Designing a minibinder against a DUF3846 protein

The site on this DUF3846 domain-containing protein from Actinomycetes posed a problem of mixed chemistry. Leucines, valines and prolines lay among charged side chains and exposed loop backbone, so a binder had to cover nonpolar surface without stranding polar groups. All structures and binding effects described here were computed, and none was measured in a laboratory.

Target sequence: MITAIVLPADLRTPIRTVELDKRDLNAYRGLVGGPLEIITFERPEATLYLNDEGKLEGLPLNQRATLMASVHNSAFRGRDVIVGDAFLVGPADRHGDDLSVPKELVTLLLRTERFRVLMQSEGDPEFYGNLLVYNHWLNAYAGAVEWAQRLPQVEEVRVVAAE

Starting binder, 77 residues: MTERSANAKLVINAKILLSRAVQKGVLDEETSAKQLEMVEEDIGFELEPEDMELVKQRLDEYDKYDDKEINFKKYKQ

Every mutation was in the binder, and each mutant was built on and compared with the incumbent, the best design so far.

1. Tyr62Phe removed the hydroxyl from a helix 3 ring that lay against target Gln149 and Arg150. Predicted affinity decreased. Phenylalanine kept both contacts while the binder shifted, so the contacts did not explain the loss.

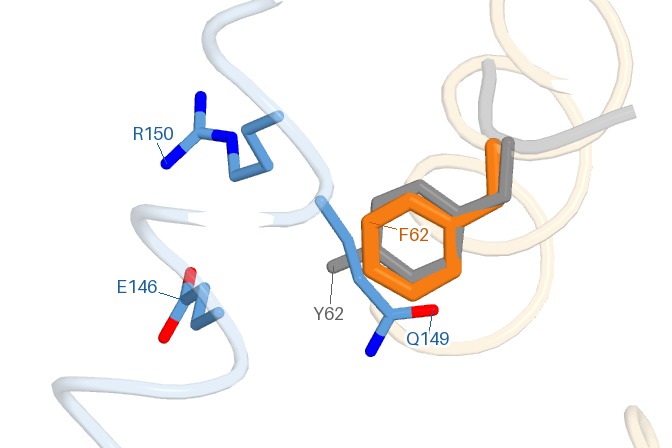
Tyr62Phe near target Glu146, Gln149 and Arg150, with the old side chain gray, the new one orange and target residues blue. Each close-up shows one of several predicted models, with close polar atoms joined by dashes; the text goes by what most predictions agree on, which may be fewer bonds.

2. Glu61Phe replaced the helix 3 carboxylate that formed a salt bridge with target Arg150. The modelled interaction became much weaker. The binder moved and the ring found no steady partner, suggesting that a useful charge pair had been given up for nothing.

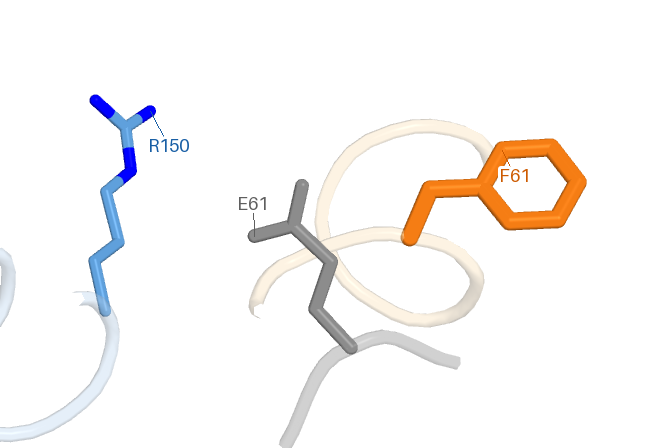
Glu61Phe beside target Arg150.

3. Ala6Gln/Val26Thr/Tyr62Phe changed three sites. Ala6 had made a backbone hydrogen bond with target Asn139, loop residue Val26 had touched target Asp80, and Tyr62 had met target Gln149 and Arg150. This mutant came out ahead in the prediction and became the incumbent. In a shifted pose, Gln6 hydrogen-bonded to Asn139 and Phe62 kept its neighbors. Thr26 hydrogen-bonded to Asp80, to the backbone of target Arg79 and, through its own backbone, to target Lys55. Threonine offers a hydroxyl in a valine-like shape, which plausibly suited this polar patch, although no mutation could be credited individually.

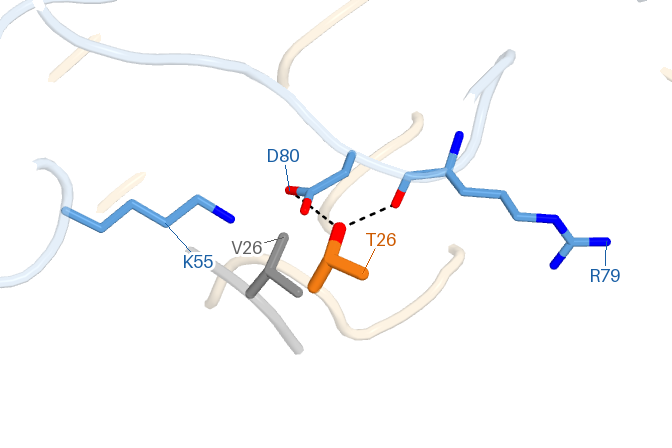
Val26Thr with target Lys55, Arg79 and Asp80.

4. Arg20Asn/Arg58His/Lys74Arg altered three basic residues. Arg20 had hydrogen-bonded to target Gln149, Arg58 had paired with target Glu146, and Lys74 had touched target Glu126 and Tyr128. A large predicted loss followed. Asn20 touched only target Gly78, His58 had no steady contact, and Arg74 retained just Tyr128. The binder's Glu61 also lost its salt bridge, so the cost probably reflected several broken polar links.

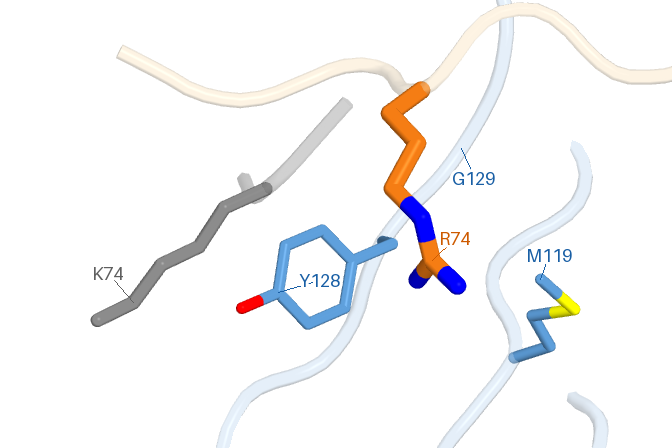
Lys74Arg near target Met119, Tyr128 and Gly129, with the old binder laid onto the new pose.

5. Leu17Tyr/Leu18Tyr/Lys74Arg enlarged two helix 1 leucines, the first resting on target Thr66 and Leu67 and the second on target Leu61, and again replaced the lysine beside target Glu126 and Tyr128. Predicted affinity fell sharply. The complex could not be placed reliably, perhaps because adjacent tyrosines overfilled a snug surface.

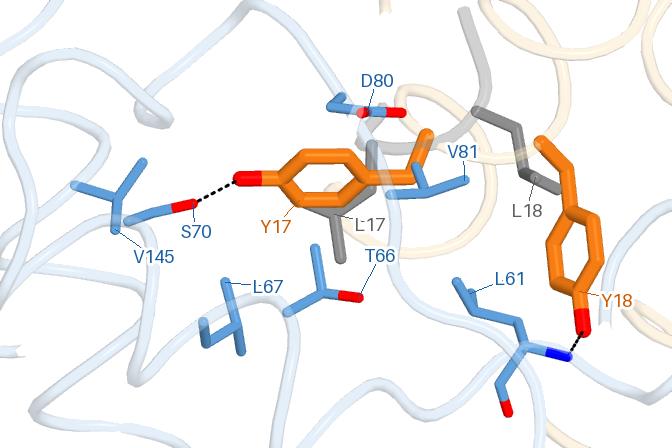
Leu17Tyr and Leu18Tyr near target Leu61, Thr66 and Leu67.

6. Thr26Phe/Val39Lys/Phe72Val changed the threonine bonded to target Lys55, Arg79 and Asp80, a valine on target Leu61, and a ring against target Met119, Tyr128 and Leu151. The mutant finished far behind in the prediction. No dependable pose emerged. Losing a hydroxyl, putting charge against leucine and shrinking a nonpolar contact could each have contributed.

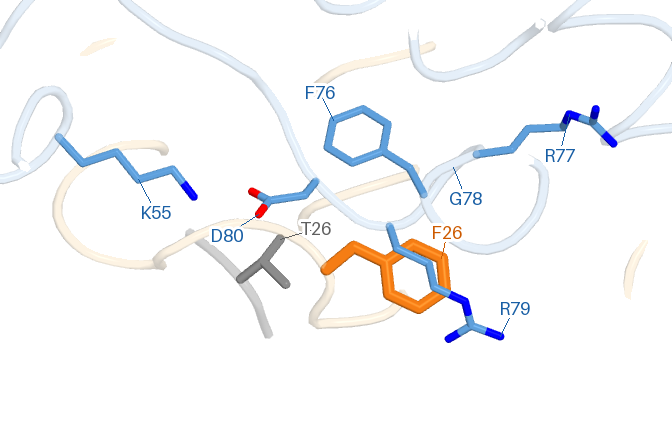
Thr26Phe near target Lys55, Arg79 and Asp80, with the mutant laid onto the earlier design's pose.

7. Asn13Leu/Ile70Ser/Lys73Asp replaced an asparagine hydrogen-bonded to target Gln63, an isoleucine on target Leu151, and a lysine that touched target Leu131 and bonded backbone to backbone with target Gly129. The combination was predicted to diminish binding. As the binder shifted, Leu13 reached target Leu67 and Ala142, but Ser70 only grazed target Arg79 and Asp73 lacked a steady partner. The new packing apparently did not repay these losses.

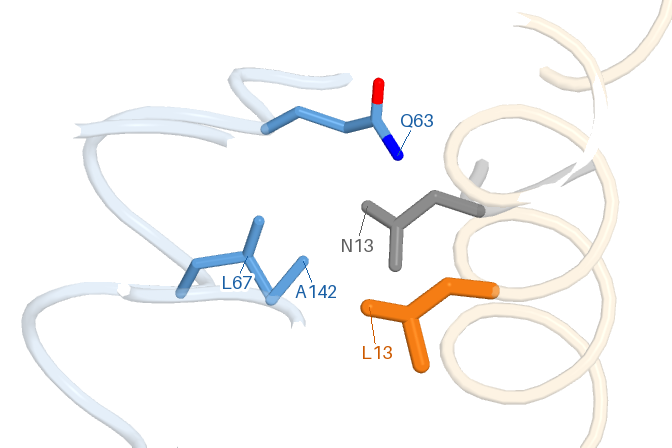
Asn13Leu with target Gln63, Leu67 and Ala142.

8. Ala14Met/Leu17Tyr/Lys74Arg enlarged the alanine against target Gln63, the leucine on target Thr66 and Leu67, and the lysine by target Glu126 and Tyr128. The modelled interaction weakened greatly. The binder's position was uncertain, leaving crowding along helix 1 as a plausible but untested cause.

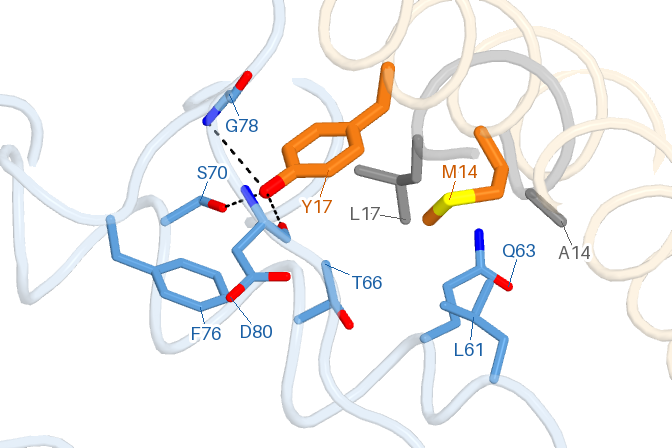
Leu17Tyr and Ala14Met near target Leu61, Gln63 and Thr66.

9. Asn13Gln/Leu17Tyr/Lys24Asn changed the helix 1 residues that met target Gln63, Thr66 with Leu67, and Arg79, respectively. The result was a predicted loss. Asn24 removed a like-charge pairing and hydrogen-bonded to the Arg79 backbone, but Gln13 traded a hydrogen bond for contact with Leu67, and Tyr17 moved to target Gly78 and Val145. Tyrosine could thus be accommodated, though seemingly only away from the leucine's seat.

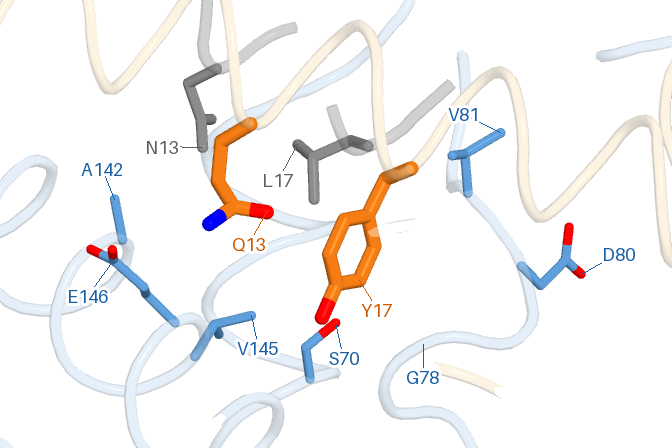
Leu17Tyr and Asn13Gln near target Gly78, Ala142 and Val145.

10. Arg20Gln shortened and neutralized the helix 1 residue hydrogen-bonded to target Gln149. Predicted affinity increased, making this the incumbent. Gln20 kept that bond and added packing against target Gly78. In the adjusted pose, binder Phe62 also reached Gly78, while binder Arg58 exchanged its salt bridge with target Glu146 for a hydrogen bond to Gln149. A neutral amide may have fitted better near target Arg79 and Arg150 while still reaching its partner.

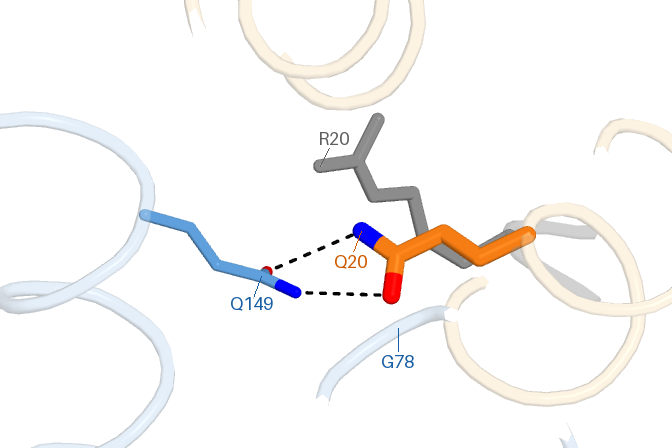
Arg20Gln with target Gly78 and Gln149.

11. Lys9Gln/Ala33Lys/Tyr65Arg changed two residues without steady target contacts and a helix 3 tyrosine lying on target Pro152. The mutant came out behind in the prediction. Gln9 brushed target Asn139, Lys33 found no partner, and binder Arg58 lost its hold on target Glu146 and Gln149. Arg65 still touched Pro152, but an aromatic face may have suited the proline ring better.

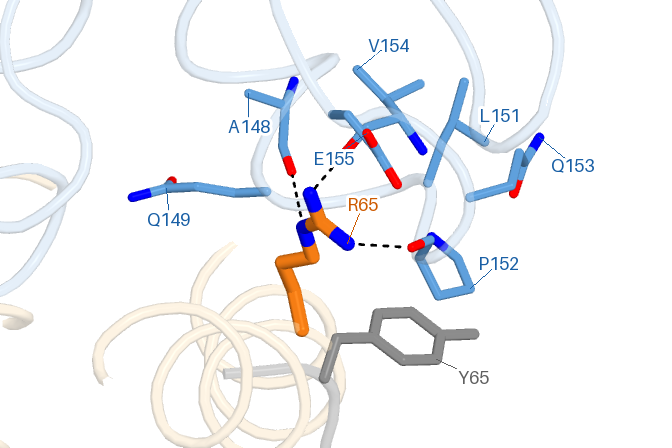
Tyr65Arg near target Gln149, Leu151 and Pro152.

12. Met38Gln put an amide in place of the helix 2 methionine touching target Pro60. Predicted affinity was essentially unchanged, and the incumbent stayed. The pose shifted and Gln38 made no steady contact, which suggested that the methionine's packing contributed little.

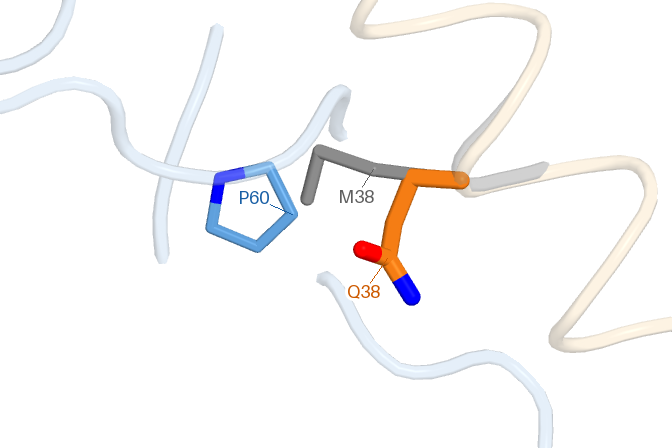
Met38Gln beside target Pro60.

13. Asp42Glu lengthened the helix 2 acid that paired with target Arg12. The modelled interaction got weaker. With the binder displaced, Glu42 hydrogen-bonded to the backbone of target Leu11 but lost the salt bridge and lay against target Asp10. One extra methylene had apparently exchanged attraction for repulsion.

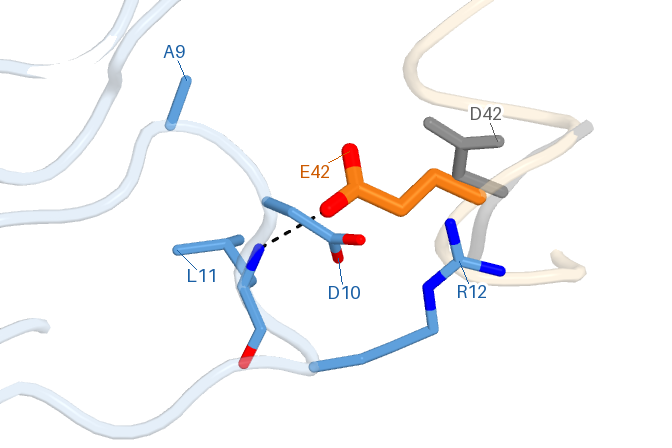
Asp42Glu with target Asp10, Leu11 and Arg12.

14. Asn13Ile made nonpolar a residue that now only grazed target Gln63 and Ala142. This was predicted to diminish binding. Ile13 brushed those residues plus target Leu67 and Val145, while binder Leu17 slipped off target Thr66. The branched side chain may have disturbed its neighbors without packing firmly itself.

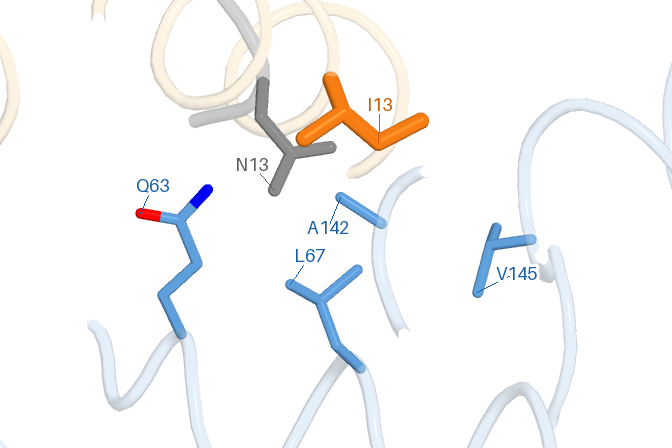
Asn13Ile among target Gln63, Leu67, Ala142 and Val145.

15. Lys9Gln/Gln35Leu/Met38Gln changed a lysine with no steady partner, a helix 2 glutamine hydrogen-bonded to the backbone of target Leu59 and Leu61, and the methionine on target Pro60. Predicted affinity decreased steeply. Gln9 skimmed target Asn139 and Gln38 touched Pro60. Leu35 packed against Pro60 and target Val83 but could not make the backbone bonds. Since Met38Gln alone had been neutral, losing those bonds was the likeliest cause, though it was not isolated.

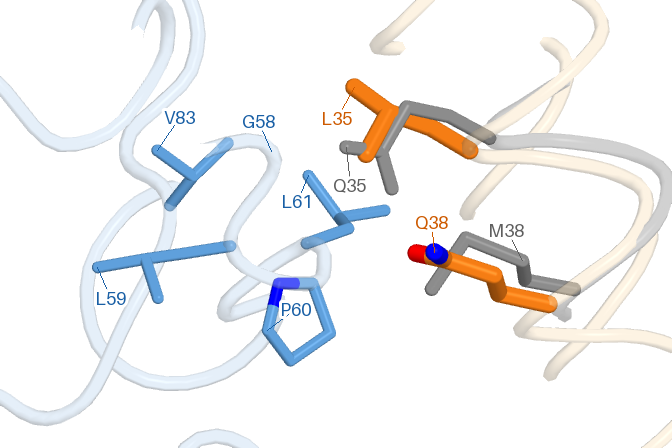
Gln35Leu and Met38Gln near target Leu59, Pro60 and Leu61.

16. Asn13Ile/Glu61Leu/Tyr65Arg replaced the residues that grazed target Gln63 and Ala142, paired with target Arg150, and covered target Pro152, respectively. The prediction put this mutant behind. Ile13 again made only light contacts, and Leu61 of the binder touched Arg150 without a charge to offer. Arg65 gained hydrogen bonds to the backbone of target Ala148 and Leu151, which apparently did not compensate.

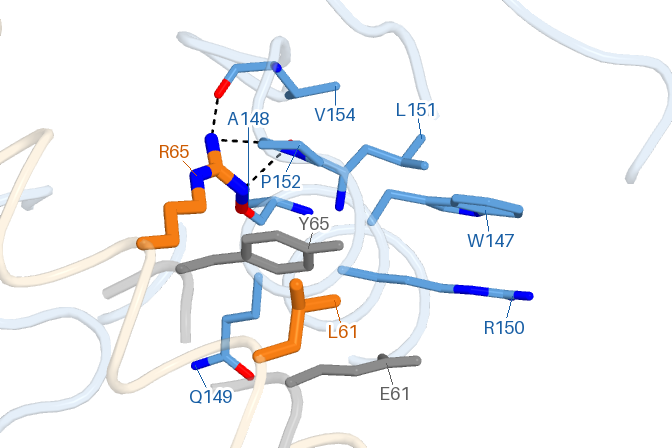
Tyr65Arg and Glu61Leu near target Ala148, Arg150, Leu151 and Pro152.

17. Ala14Gln enlarged the small helix 1 residue facing target Gln63. The predicted loss was large. Gln14 touched both Gln63 and target Leu67, but the binder shifted, and its Leu10 lost a backbone hydrogen bond to Gln63 and contact with target Leu11. Alanine had probably allowed a close approach that the longer side chain prevented.

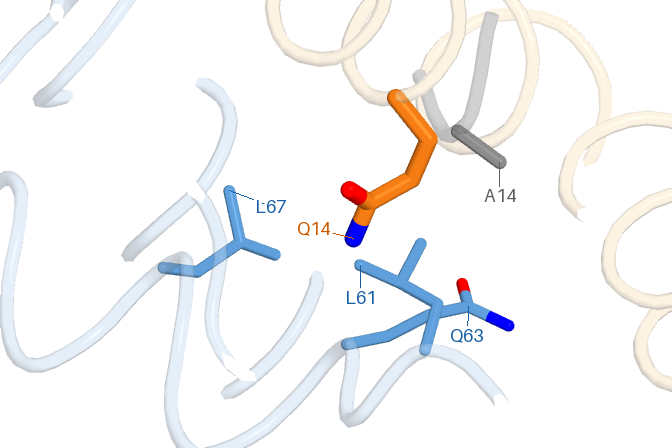
Ala14Gln with target Leu61, Gln63 and Leu67.

The best design was mutant 10, which carried Ala6Gln/Arg20Gln/Val26Thr/Tyr62Phe. It had a confidently modelled interface and came out far ahead of the starting binder in the prediction.

Final binder: MTERSQNAKLVINAKILLSQAVQKGTLDEETSAKQLEMVEEDIGFELEPEDMELVKQRLDEFDKYDDKEINFKKYKQ

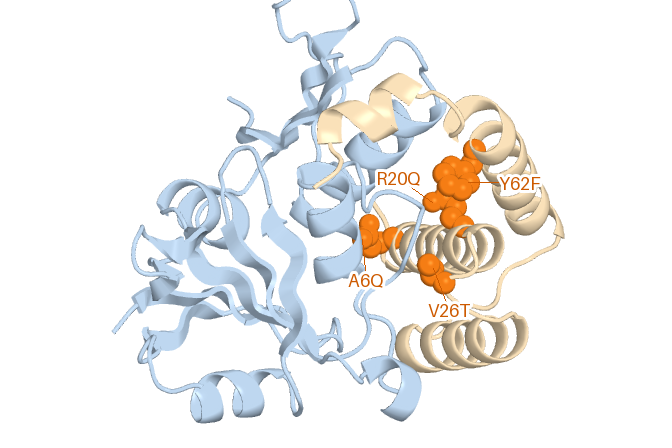
The final complex, with the target pale blue, the binder pale orange and side chains that differ from the start as orange spheres.

The predictions favored a closely fitting helix 1, with small Ala14 against target Gln63 and Gln20 reaching target Gly78 and Gln149. Around this face, they favored accurately placed acids: Asp42 for target Arg12 and Glu61 for target Arg150. Evidence from combined mutations also supported leucines at binder positions 17 and 18 on target Thr66, Leu67 and Leu61, the Thr26 hydroxyl at the target's Arg79 and Asp80 loop, and the Gln35 amide on the backbone of target Leu59 and Leu61. Binder position 38 tolerated either methionine or glutamine.

The predictions disfavored added bulk at binder positions 14 and 17, larger replacements for Asn13, a longer acid at 42, and nonpolar residues in place of Gln35 or Glu61. Additional contacts did not bring a predicted gain when they came at the expense of a well-placed hydrogen bond or charge pair.